Antibody variants against human Protocadherin Fat 4

The target is a cadherin domain of human Protocadherin Fat 4: NSTNYTFYFEEEQRAGSFVGKVSAVDKDFGPNGEVRYSFEMVQPDFELHAISGEITNTHQFDRESLMRRRGTAVFSFTVIATDQGIPQPLKDQATVHVYMKDINDNAPKF

The starting antibody Fv, numbered sequentially along each chain: VH: QVQLQESGPGLVKPSQTLSLTCSFSGFSLSTSGGTIGWIRQPSGKGLEWLAHILNDKAINYNPSLKSRLTISKDTSKNQVSLKITSVTAADTAVYFCAHDSDFSGSFDYWGQGTLVTVSS VL: DIQMTQSTSSLSASVGDRVTITCRASQSINGHLNWYQQKPGKAVKLLIYYAKNLQSGVPSRFSGSGSGTDYTLTISSLQQEDFATYFCQQSWDHPPTFGQGTKLEIK

Every structure and outcome here is a computed prediction, not a laboratory measurement.

Problem: A variant changes heavy G to D at position 33, heavy F to V at 103, light N to Y at 53 and light H to L at 94. The original backbones at heavy 33, heavy 103 and light 94 hydrogen-bond to target S76, R70 and R69 respectively. Heavy F103 also touches target T72 and V74, light N53 target V42, and light H94 target G71. How is the predicted thermodynamic favourability of binding affected?

Solution: It goes up greatly, and this variant becomes the incumbent, the design on which mutations build. Heavy V103 and light L94 keep their backbone bonds and now lie against target S76 and R70 respectively. Light Y53 still meets target V42, while heavy D33 has no steady partner. Better nonpolar packing may help, but no single mutation can be credited.

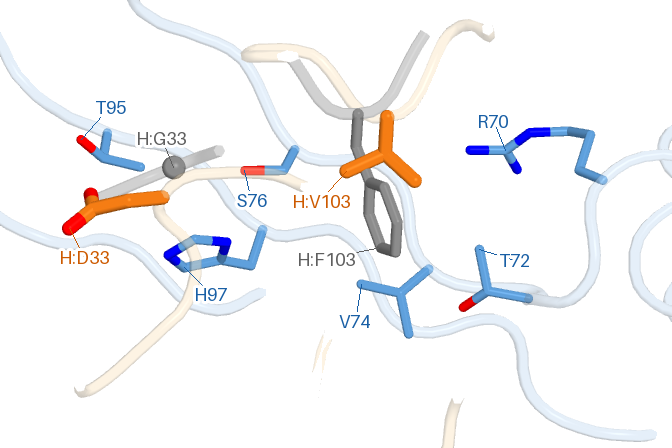
Heavy F to V at 103 and G to D at 33 near target R70, V74, S76 and H97, with old side chains gray, new ones orange and target residues blue. In every panel, a dashed line is a polar contact in that particular model; the text follows the consensus of the predictions, so the two can differ.

Problem: Heavy S101 and S106 only graze target S76 and M41 respectively. Determine whether predicted binding rises after heavy S to A at position 101 and S to I at 106.

Solution: Yes, it rises, and both mutations are carried forward. Heavy A101 still grazes target S76, and heavy I106 makes no lasting contact, so the contacts do not explain the gain.

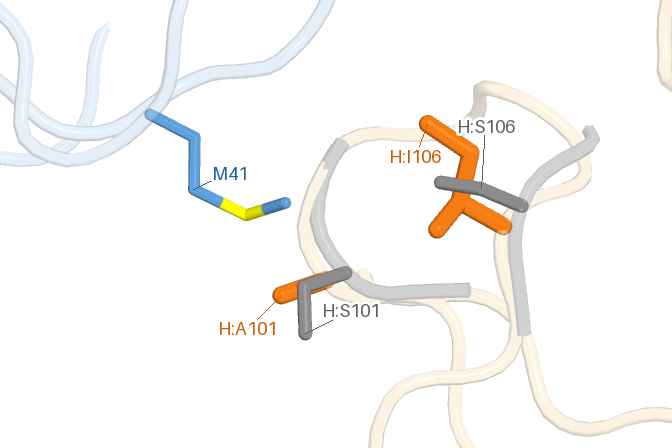
Heavy S to A at 101 and S to I at 106, with target M41.

Problem: Heavy N60 rests on target G71 and hydrogen-bonds to its backbone. Light Y49 covers target M41 and V42 and hydrogen-bonds to the latter's backbone. Statement: heavy N to L at position 60 with light Y to L at 49 would impair recognition. True?

Solution: True, predicted recognition is severely impaired, and the incumbent stays. The antibody cannot be placed reliably. Leucine side chains cannot form either hydrogen bond, which may account for the loss.

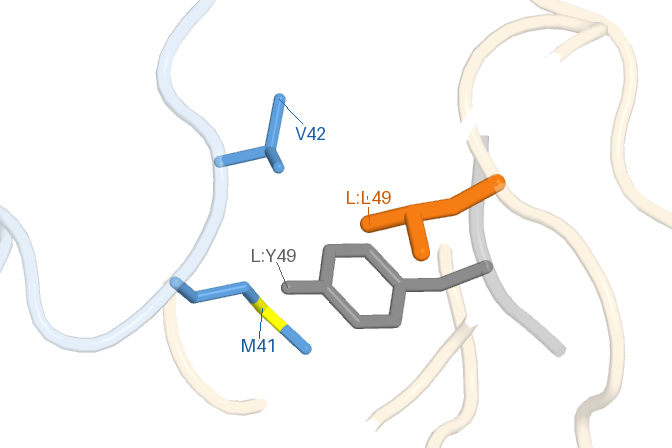
Light Y to L at 49, with target M41 and V42.

Problem: Heavy A101 grazes target S76, and light Y53 touches target V42. Light W92 and L94 bond through their backbones to target R69 and lean on target R69 and R70 respectively. State whether heavy A to R at position 101, with light Y to N at 53, W to Y at 92 and L to F at 94, is favourable or unfavourable for binding.

Solution: Strongly unfavourable in the prediction, which yields no trustworthy arrangement. Arginine may be too bulky at heavy 101, or the light mutations may spoil the packing.

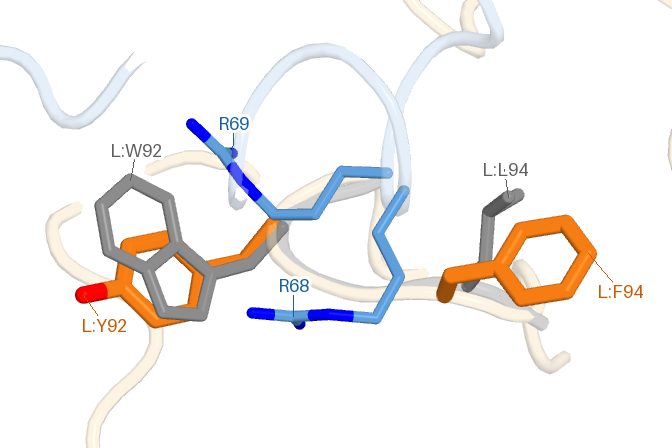
Light L to F at 94 and W to Y at 92 near target R68 and R69, with the old binder overlaid on the new pose.

Problem: Light Y49 holds target M41 and V42, and light W92 holds target R69. How is the computed favourability of binding affected by light Y to M at position 49 and W to Y at 92?

Solution: It goes down sharply. Light M49 keeps the packing but loses the bond to the target V42 backbone, while light Y92 still touches and hydrogen-bonds to target R69. Heavy V103 leaves target S76. New hydrogen bonds from heavy S32 and D56 to target S76 and Y99 do not compensate, nor does light Y50 reaching target V42. The missing hydroxyl at light 49 or the smaller ring at light 92 could be responsible.

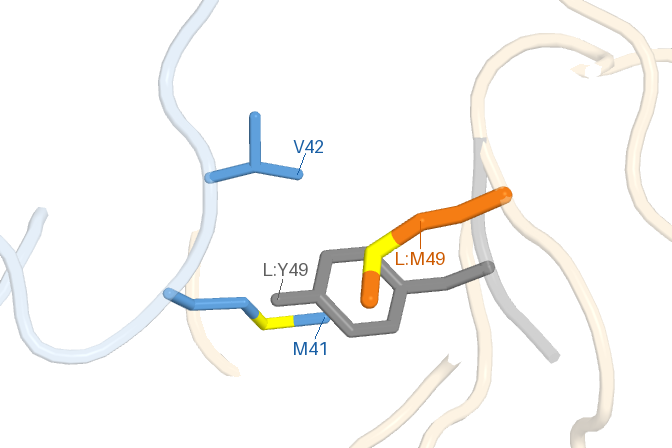
Light Y to M at 49, with target M41 and V42.

Problem: Heavy V103 touches target S76 and light L94 touches target R70, while their backbones bond to target R70 and R69 respectively. Determine whether predicted binding rises after heavy V to Q at position 103 and light L to W at 94.

Solution: No, it falls steeply, and the modelled complex is uncertain. The larger side chains may crowd the target's helix and prevent the close approach that backbone bonds need.

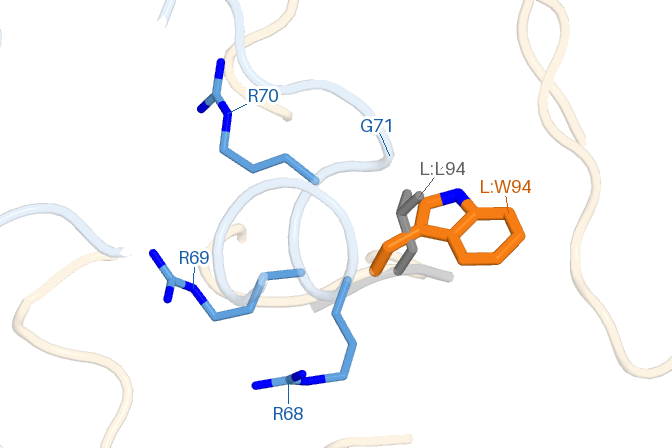
Light L to W at 94, with target R68 through G71.

Problem: Heavy N60 and light Y49 hydrogen-bond to the target backbone at G71 and V42 respectively. Statement: heavy N to Q at position 60 with light Y to M at 49 would impair recognition. True?

Solution: True, recognition is expected to suffer badly, and no dependable pose emerges. Glutamine keeps the amide but may overreach by one carbon, and methionine lacks tyrosine's hydroxyl.

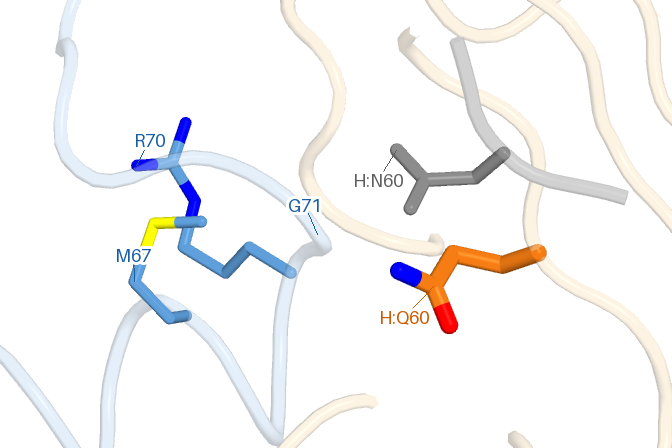
Heavy N to Q at 60, with target M67, R70 and G71.

Problem: Heavy T31 skims target N4, heavy N60 bonds to target G71, and light L94 holds target R69 and R70. Heavy D102 hydrogen-bonds to target Q43 and rests on target F77. State whether heavy T to Y at position 31, N to D at 60 and D to N at 102, with light L to F at 94, is favourable or unfavourable.

Solution: Very unfavourable for predicted binding, and the pose changes. Heavy Y31 reaches target R70 and T72, and heavy N102 engages target Q43, D45, R70 and F75. Heavy D60 and light F94 only brush target R69. Losing their bonds to the target backbone plausibly outweighs the new contacts.

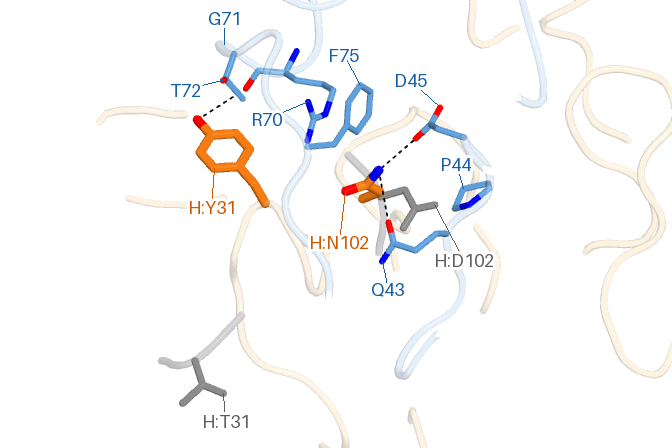
Heavy D to N at 102 and T to Y at 31 near target Q43, D45, R70 and T72, with the old binder overlaid on the new pose.

Problem: Heavy N60 bonds to target G71, and light Y53 lies against target V42. How is the modelled favourability of binding affected by heavy N to Q at position 60 and light Y to L at 53?

Solution: It goes down a long way. The antibody sits differently, with heavy Q60 bonding to the target R68 backbone and light L53 just reaching target T58. The original site may need the shorter amide, the aromatic ring or both.

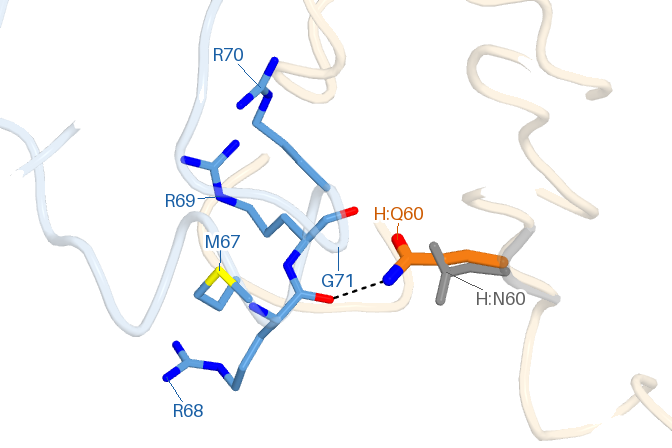
Heavy N to Q at 60 near target M67 through G71, with the old binder overlaid on the new pose.

Problem: Heavy D102 contacts target Q43 and F77, heavy V103 target R70 and S76, and light Y53 target V42. Light H32 grazes target R69. Determine whether predicted binding rises after heavy D to L at position 102 and V to T at 103, with light H to Y at 32 and Y to N at 53.

Solution: No, it falls. In an altered pose, heavy L102 nestles among target Q43, D45, F46, F75 and F77, and it joins heavy T103 in backbone bonding to target R70. Light Y32 engages target H59, Q60 and D62, while light N53 merely skims target T58. The lost contact with target V42 may matter more than these additions.

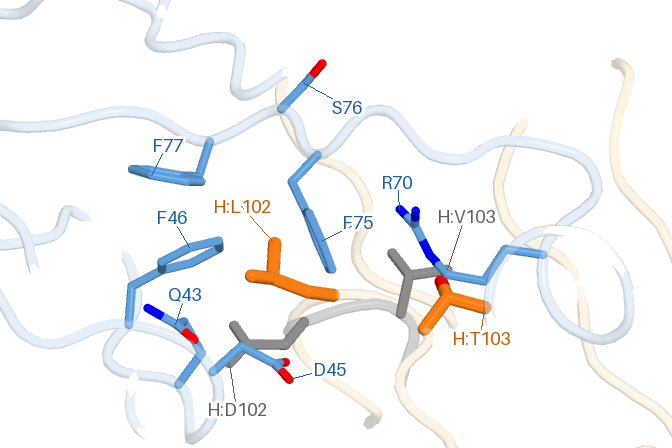
Heavy D to L at 102 and V to T at 103 near target F46, R70, F75 and F77, with the old binder overlaid on the new pose.

Problem: Heavy T31 hardly reaches target N4, whereas light Y49 covers target M41 and V42. Statement: heavy T to S at position 31 with light Y to E at 49 would impair recognition. True?

Solution: True, predicted recognition is far poorer, with no settled placement. The likelier cause is glutamate, since burying a charge against nonpolar side chains is costly.

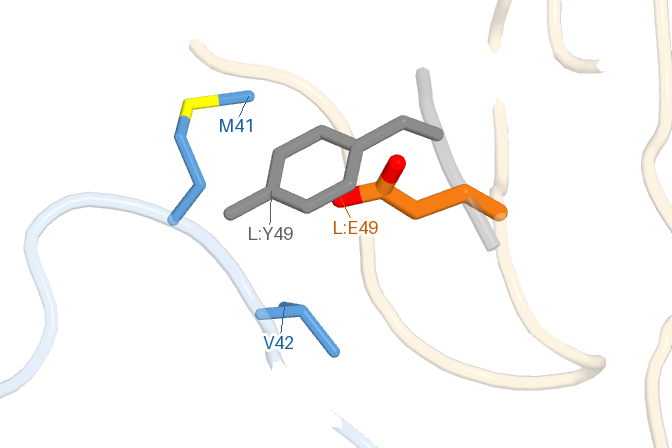
Light Y to E at 49, with target M41 and V42.

Problem: Heavy V103 contacts target R70 and S76, and light Y53 rests on target V42. State whether heavy V to N at position 103 with light Y to L at 53 is favourable or unfavourable.

Solution: Highly unfavourable for computed binding. Without a reliable structure, the polar amide and the lost ring are only possible explanations.

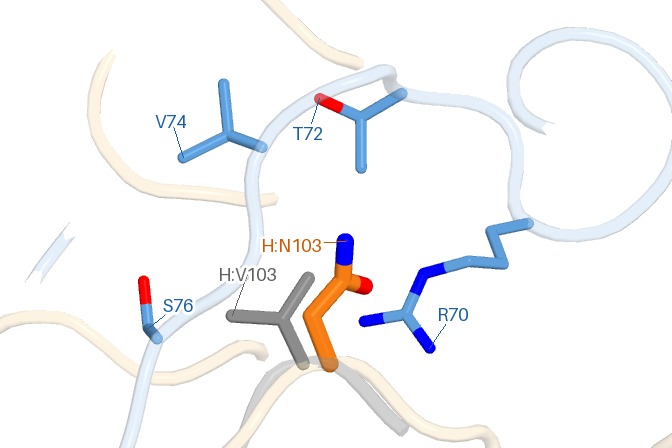
Heavy V to N at 103, with target R70, T72, V74 and S76.

Problem: Light W92 and L94 lie against target R69 and R70 respectively, and both backbones bond to target R69. How is the predicted favourability of binding affected by light W to E at position 92 and L to D at 94?

Solution: It goes down heavily, leaving the second variant as the incumbent. In a shifted pose, light D94 forms a salt bridge with target R69, which light E92 scarcely touches. Charge pairing seems a poor substitute here for packing and backbone bonds.

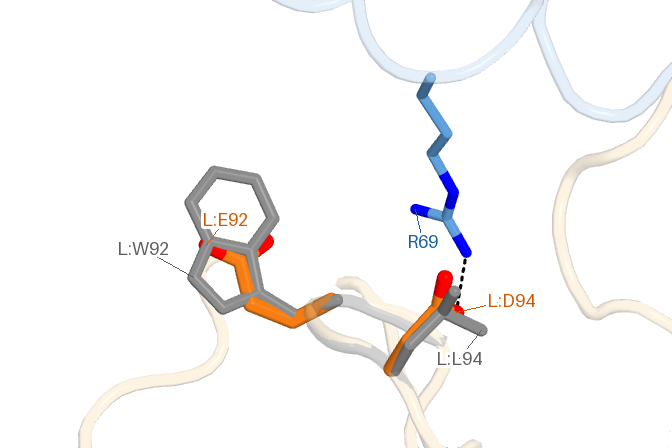
Light L to D at 94 and W to E at 92 near target R69, with the old binder overlaid on the new pose.

Problem: In the incumbent, heavy D33 touches target H97, and heavy D102 bonds to target Q43 and rests on target F77. Determine whether predicted binding rises after heavy D to G at position 33 and D to N at 102.

Solution: Yes, it rises slightly, and both mutations are kept. Heavy G33, the starting residue, brushes target S76, T95 and H97. Heavy N102 keeps target F77 but loses the hydrogen bond, and heavy V103 leaves target S76. These losses do not explain the gain, though removing the charges may lower the cost of shedding water.

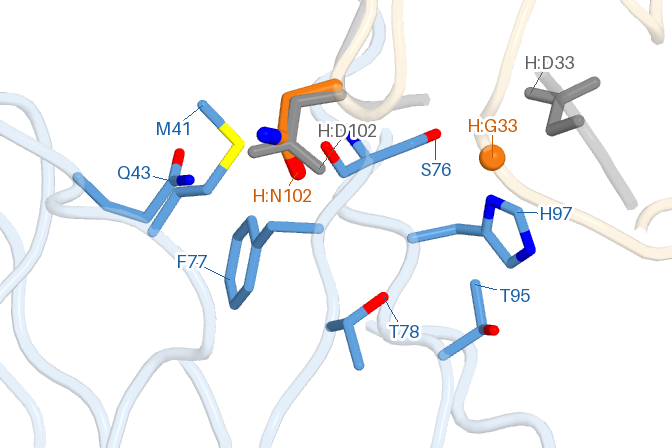
Heavy D to N at 102 and D to G at 33, with target Q43, S76, F77 and H97.

This last variant is the best overall and is predicted to bind far better than the start: VH: QVQLQESGPGLVKPSQTLSLTCSFSGFSLSTSGGTIGWIRQPSGKGLEWLAHILNDKAINYNPSLKSRLTISKDTSKNQVSLKITSVTAADTAVYFCAHDANVSGIFDYWGQGTLVTVSS VL: DIQMTQSTSSLSASVGDRVTITCRASQSINGHLNWYQQKPGKAVKLLIYYAKYLQSGVPSRFSGSGSGTDYTLTISSLQQEDFATYFCQQSWDLPPTFGQGTKLEIK

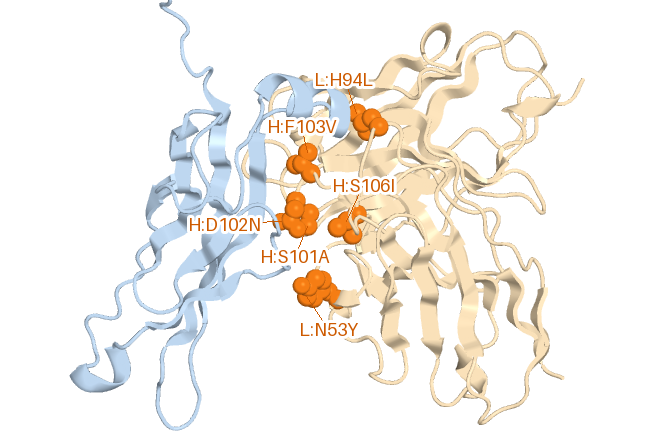
The final complex, target pale blue and binder pale orange, with side chains that differ from the start as orange spheres.

The predictions favour tyrosines at light 49, 50 and 53 over target M41, V42 and P44, with light Y49 also bonding to the backbone. Along target R69 to G71, they favour packing by light W92, D93 and L94, backbone bonds from light L94 and heavy V103, and the short amide of heavy N60. Heavy L54 and N102 add contacts with target T72 and F77 respectively, and nonpolar heavy A101 and I106 help as a pair.

Because the mutations come in groups, each preference is an inference. The predictions argue against replacing light Y49 or heavy N60, putting polar residues at heavy 103 or large rings at light 94, and trading the packing on the target's arginines for acidic side chains.